# Designing a minibinder against a bacterial ferredoxin

A tryptophan on a strand is the landmark of this site on a bacterial ferredoxin, an iron-sulfur electron carrier. The binder is a helical protein of 93 residues. All structures and binding effects described here are computed predictions, not measurements.

Target sequence: MQVYKGLNYGGSEWTPKFVASIDPEKCIGCGRCVKVCSQGVLGFGYLDDGEEDRMRASIANKDKCIGCRACGMTCVKKAYSFEPKAV

Starting binder, the first lead: PLAYIRYVLENNMYPYYTMMGIILYLLFNSRDPEVRRKAERYRNRLMELTRRIEELYNKEEVSERDADRIMDLFMRRHPIMREARDLALRELQ

A model of the two together, with the target as the first chain:
């Protein structure tokens, strides 16, 4: 499977990582990731776990992700997973 | 190499490390002194903001206050990244 590739200043190849998932068990609903995302990728949703509706970050516009990883770096609970993007 | 850089920018594949490489290319290779001056300014601003972010992110214990600061630093970094992208697209045609 082909994925997008990057090139650093020294000419080495690397694989940029894009938002893949948010672990709802780790997320506390703080909203930092939604605020920090410059591309409108993230929003809020509710868990349907049968006990109480709990607001959590959700991926609303996955195709807008640019791979900057700011959402993961501001997440205290480390709820984010990132993956290469298929071409 | 210029075709690759254009491809990255046009497909929104410009995380910090890639964008810094493009900025340095402009700084050292552009024949327009104004472009070199802007590239140097973007490099300095982005490097300082990123250094602060990495200091906070790499702490053994990242507090909620630290996360607030990381968020604020990214909010400052994003418009600079956008301006640098726009400059690069104009200059690397």

## 1. Y17E

What does Y17E do in binder helix 2, where the tyrosine only grazes target N8 and W14?

The modelled interface improves, and this candidate becomes the current lead. The glutamate rests against W14, while binder V8 gains contact with target Y4, and M13 with target Y4 and K85. A slimmer side chain may let the neighbouring residues settle closer.

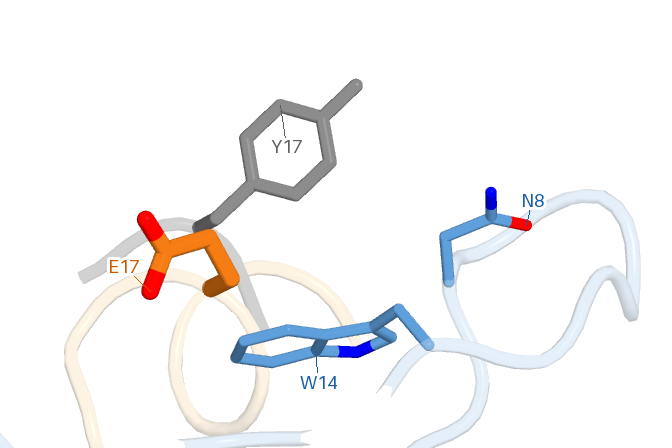
Y17E beside target N8 and W14, with the old side chain gray, the new one orange and target residues blue. In every panel, a dashed line is a polar contact in that particular model; only those that persist from model to model count as bonds in the text.

## 2. E17S + I70V

Can two binder side chains be shortened, when E17 touches target W14 and I70 lies against target M73 and T74?

The pair is predicted to be severely damaging and is dropped. No reliable binding pose emerges. Lost reach is a plausible cause at either position.

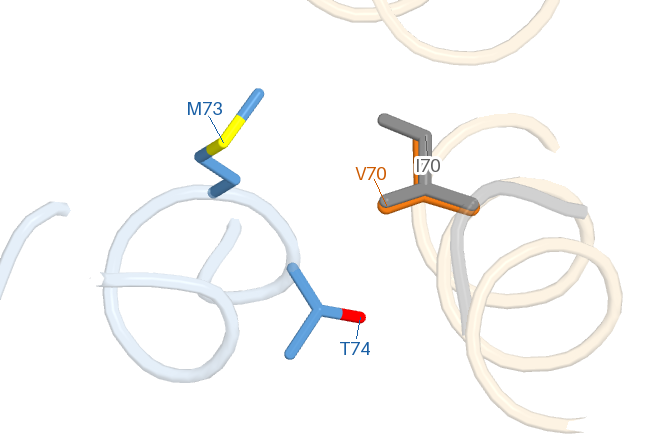
I70V with target M73 and T74.

## 3. V8M + Y57I + A67L

Binder V8 meets target Y4, Y57 meets M73, and A67 touches R32 while hydrogen-bonding to T74 through its backbone. How do these hydrophobic replacements fare?

The modelled interface deteriorates sharply, so the current lead stays. The binder cannot be placed with confidence. Leucine might crowd the space around alanine, but no edit can be singled out.

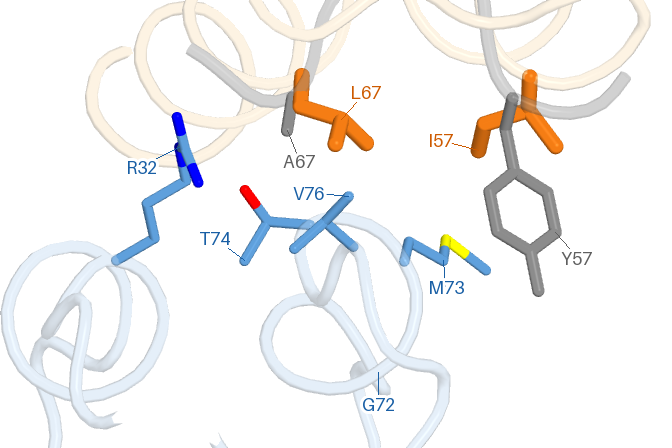
A67L and Y57I with target R32, G72, M73, T74 and V76.

## 4. M13S + E64D

What follows from shortening binder M13, which touches target Y4, F18 and K85, along with E64, which forms a salt bridge to target R32?

This candidate is predicted to be highly damaging and is discarded. Aspartate keeps the salt bridge, but serine makes no lasting contact, and binder Y4 and V8 lose contacts despite gains at N12 and Y16. Losing methionine's long nonpolar chain seems the likelier cause.

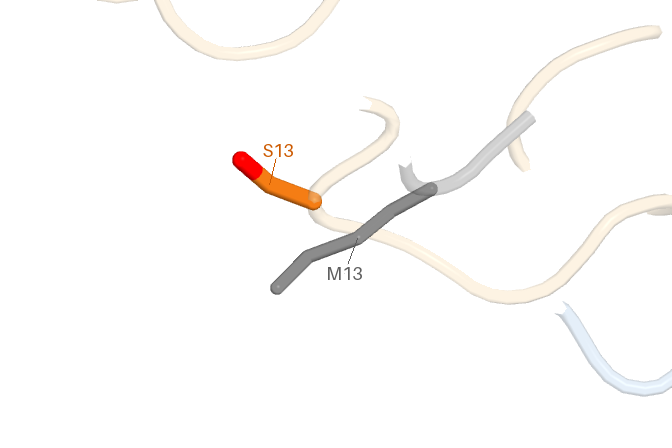
M13S, with the old binder laid onto the new pose and no target residue near enough to draw.

## 5. V8P + L24R

Binder V8 rests against target Y4, and L24 against target Y9. What happens with proline and arginine in their places?

Together they are predicted to be advantageous, and both enter the current lead. Proline only brushes target Y4. Arginine keeps the contact with Y9, which binder M20 and R43 now also engage, and binder Y14 gains a backbone hydrogen bond to target I66. These gains may outweigh the hydrogen bonds lost at binder Y4 and M13.

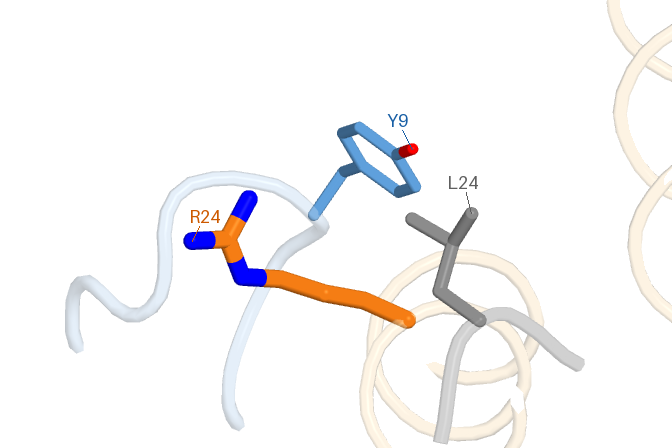
L24R beside target Y9.

## 6. M75F

Is there room for an aromatic ring at binder M75, which touches target V36?

The edit is predicted to be tolerated, without a gain, and is not kept. Phenylalanine reaches target K35 as well as V36, but binder A67 loses its hydrogen bond to target T74. The changes may cancel.

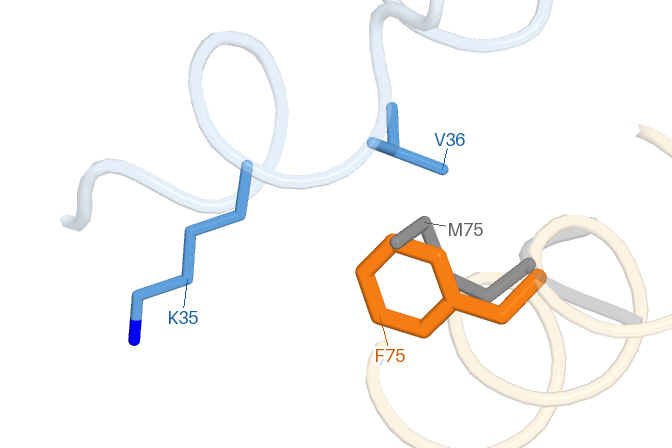
M75F with target K35 and V36.

## 7. P8L + E64P + I70K

What comes of these edits, given that binder P8 skims target Y4, E64 pairs with R32, and I70 covers M73 and T74?

The modelled interface deteriorates badly, and the current lead stands. No dependable pose is found. Proline could disturb helix 4, and lysine brings charge to a largely nonpolar contact, but neither effect is isolated.

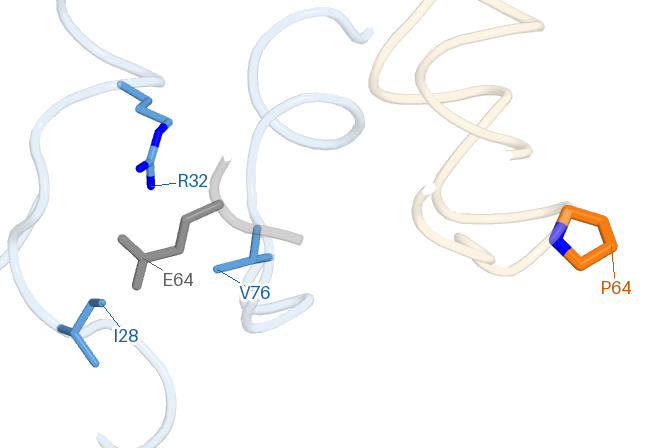
E64P near target I28, R32 and V76, with the variant laid onto the earlier design's pose.

## 8. F74H

Can histidine stand in for binder F74, which sits against target V36, A70 and M73?

The modelled interface is about as good as before, and the lead retains phenylalanine. Histidine touches the same residues, while binder M75 also reaches target K35. A flat ring may matter more here than strong hydrophobicity.

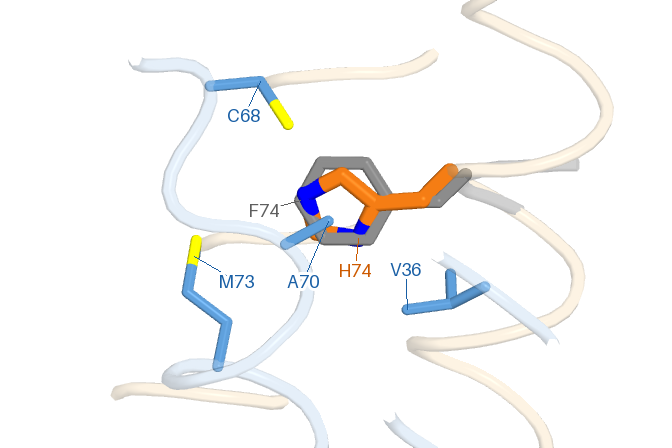
F74H among target V36, C68, A70 and M73.

## 9. G21S + S63T + M71N

Binder G21 hardly reaches target L7, N8 and Y9, S63 grazes V76, and M71 lies across R32, K35 and V36. What do these polar replacements bring?

The modelled interface improves, and all three edits join the current lead. Serine hydrogen-bonds to the backbone of target L7, and asparagine to T74 and the backbone of R32. Threonine remains peripheral, while binder E17 gains a hydrogen bond to the backbone of target Y9. Short polar side chains probably suit these accessible backbone groups, though the credit cannot be divided.

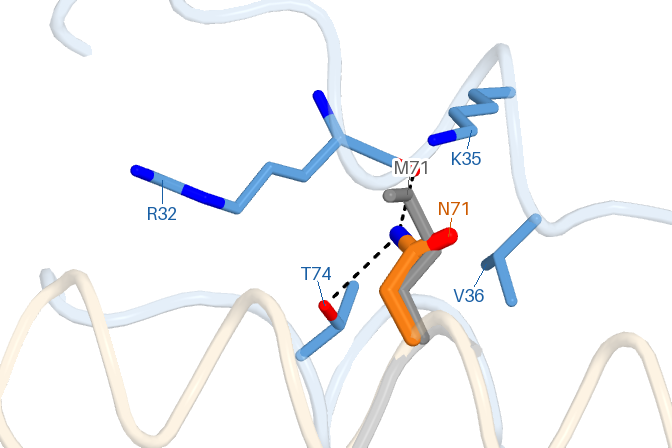
M71N with target R32, K35, V36 and T74.

## 10. P15A + L27I + I70Q

What happens on replacing binder P15, nestled against target W14, P16 and G67, together with L27, near Y9, and I70, against M73 and T74?

The combination is predicted to be very damaging and is set aside. Alanine retains only W14, glutamine only M73, and I27 has no stable contact. Binder I53 also loses target M73, and E17 its hydrogen bond. Thinner packing across both regions may explain the decline.

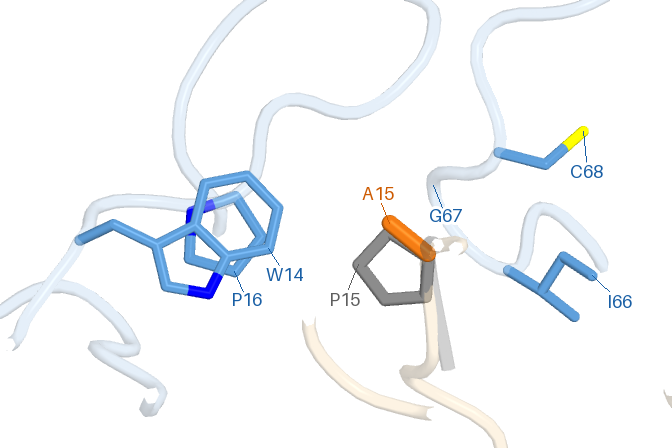
P15A with target W14, P16, I66, G67 and C68.

## 11. P15M + R24M + V62L

How do methionines serve at binder P15, beside target W14, P16 and G67, and at R24, beside Y9, when leucine also replaces V62, near V76?

The modelled interface deteriorates greatly, leaving the lead unchanged. M15 adds target F18, M24 keeps Y9, and L62 stays marginal. Binder E17 gains a salt bridge to target R69, but binder Y4 and Y7 lose contacts. Without proline's rigidity, the loop may shift helix 1, although the contacts alone do not establish this.

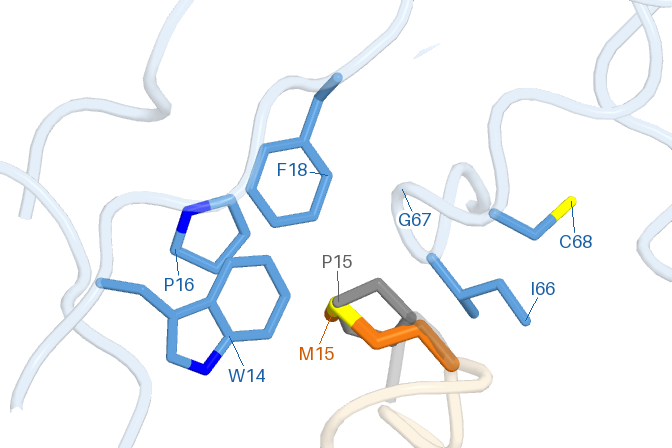
P15M with target W14, P16, F18, I66, G67 and C68.

## 12. M20A

Is alanine enough at binder M20, which leans against target Y9?

This single edit is predicted to be severely damaging, so methionine stays. Alanine still touches Y9, but the hydrogen bonds from binder E17 and R43 to that residue disappear. Methionine's bulk probably holds the tyrosine in position for its other partners.

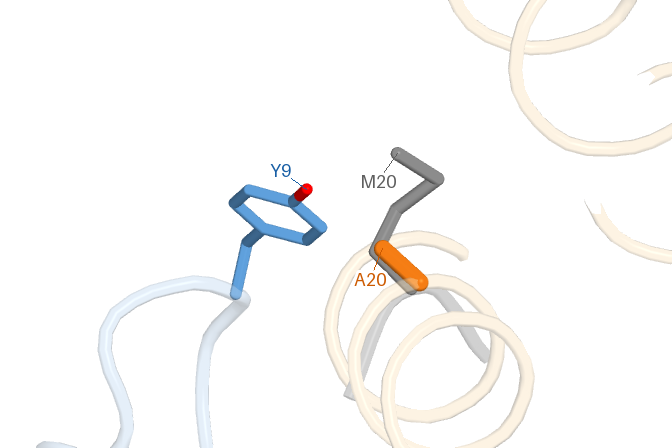
M20A beside target Y9.

## 13. E64L + N71H

Binder E64 touches target V76 and forms a salt bridge to R32, while N71 hydrogen-bonds to R32 and T74. What do leucine and histidine do here?

The modelled interface deteriorates, and neither edit is kept. Leucine touches only V76, and histidine lies against K35 and V36 without asparagine's hydrogen bonds. Either loss of polar pairing could contribute.

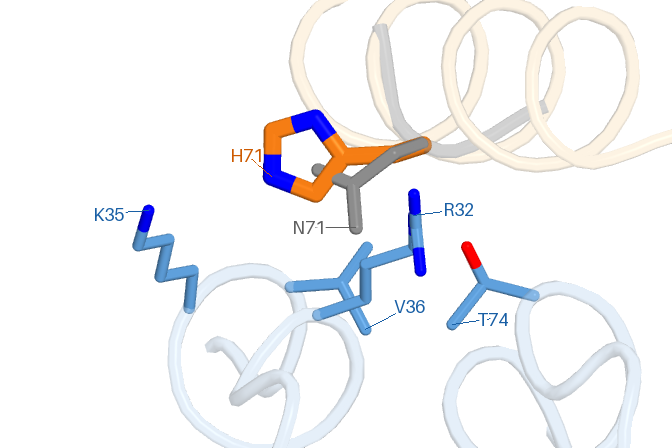
N71H with target R32, K35, V36 and T74.

## 14. Y7F + E54D + E64A

What changes when these side chains are trimmed, with binder Y7 touching target Y4 and V87, E54 lacking a regular partner, and E64 paired with R32?

The set is predicted to be tolerated, but does not displace the current lead. Phenylalanine keeps both contacts, aspartate grazes target M73, and binder I70 loses target T74. Alanine gives up the salt bridge, which suggests it is dispensable and makes N71H the stronger suspect in the previous candidate.

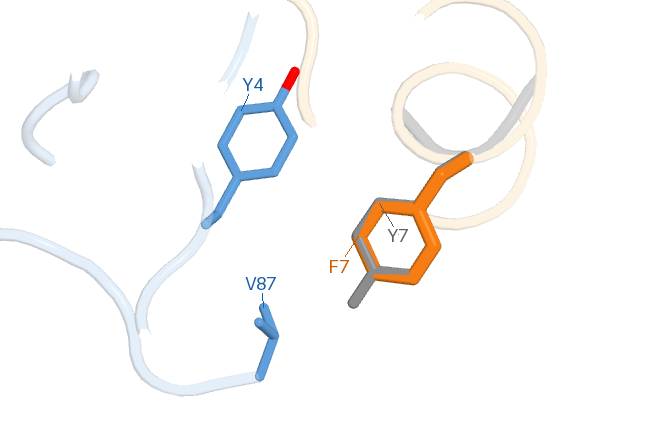
Y7F with target Y4 and V87.

## 15. T18I + M75A

Binder T18 lightly contacts target Y4, L7, W14 and P16, and M75 touches V36. What if the first grows while the second shrinks?

The modelled interface holds roughly level, and the edits are not adopted. Isoleucine meets target G6 and W14, while alanine loses V36. Binder P15 also loses target P16, and E17 its hydrogen bond, so gains and losses may balance.

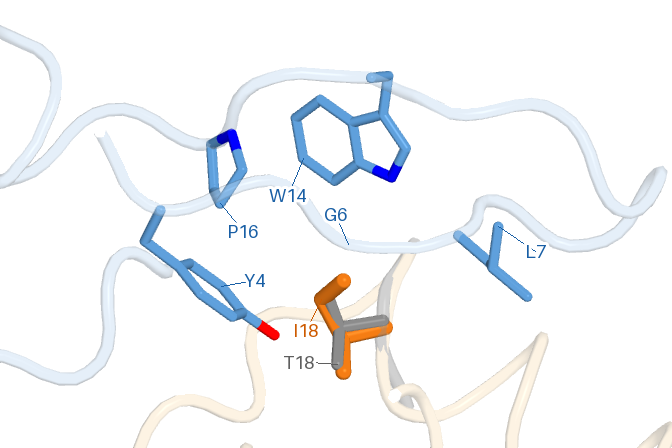
T18I with target Y4, G6, L7, W14 and P16.

## 16. P8M + E17F + Y57Q

What results from replacing binder P8, near target Y4, along with Y57, against M73, and E17, which touches N8 and W14 and hydrogen-bonds to Y9?

These edits are predicted to be highly damaging and are dropped. Methionine reaches target G6 and L7, and glutamine keeps M73, but phenylalanine retains only W14. Binder Y4, Y7 and M13 also lose contacts. An aromatic at 17 may fit poorly, in line with the first candidate, though the other edits could share the blame.

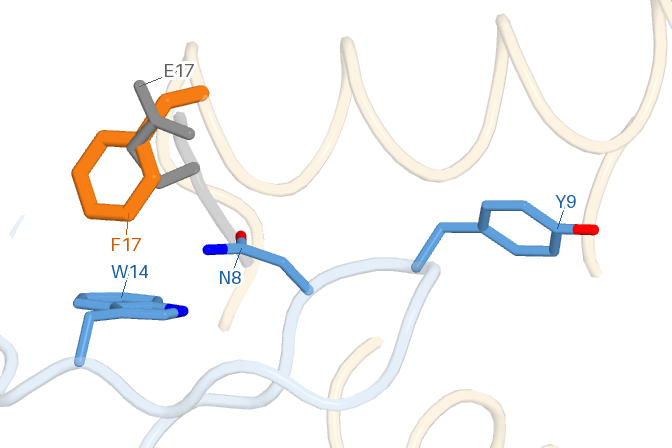
E17F with target N8, Y9 and W14.

## What this target wants from a binder

The best design is candidate 9, carrying V8P + Y17E + G21S + L24R + S63T + M71N. Its modelled interface is confident and far better than the starting one.

Final sequence: PLAYIRYPLENNMYPYETMMSIIRYLLFNSRDPEVRRKAERYRNRLMELTRRIEELYNKEEVTERDADRINDLFMRRHPIMREARDLALRELQ

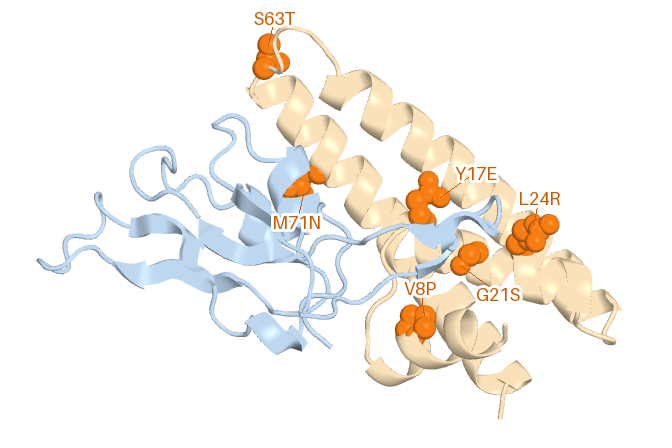
The final complex, with the target pale blue, the binder pale orange and side chains that differ from the start as orange spheres.

Around target L7, N8, Y9 and W14, the predictions favor glutamate over tyrosine at binder 17 and methionine's bulk at 20, both tested alone. Evidence from combined edits also supports M13, P15, a small hydrogen-bonding residue at 21 and arginine at 24.

Along target R32, V36, M73 and T74, the predictions favor isoleucine at binder 70, asparagine at 71 and a ring at 74. Binder 75 is permissive, tyrosine and phenylalanine both appear to serve at 7, and the salt bridge from 64 seems optional.

The clearest thing to avoid is cutting binder M20 down to alanine. Shortening M13 and replacing P15, E17 or I70 also look risky, although those edits always came with others. Added contacts are no guarantee of a predicted gain when they cost neighbouring residues their packing or hydrogen bonds.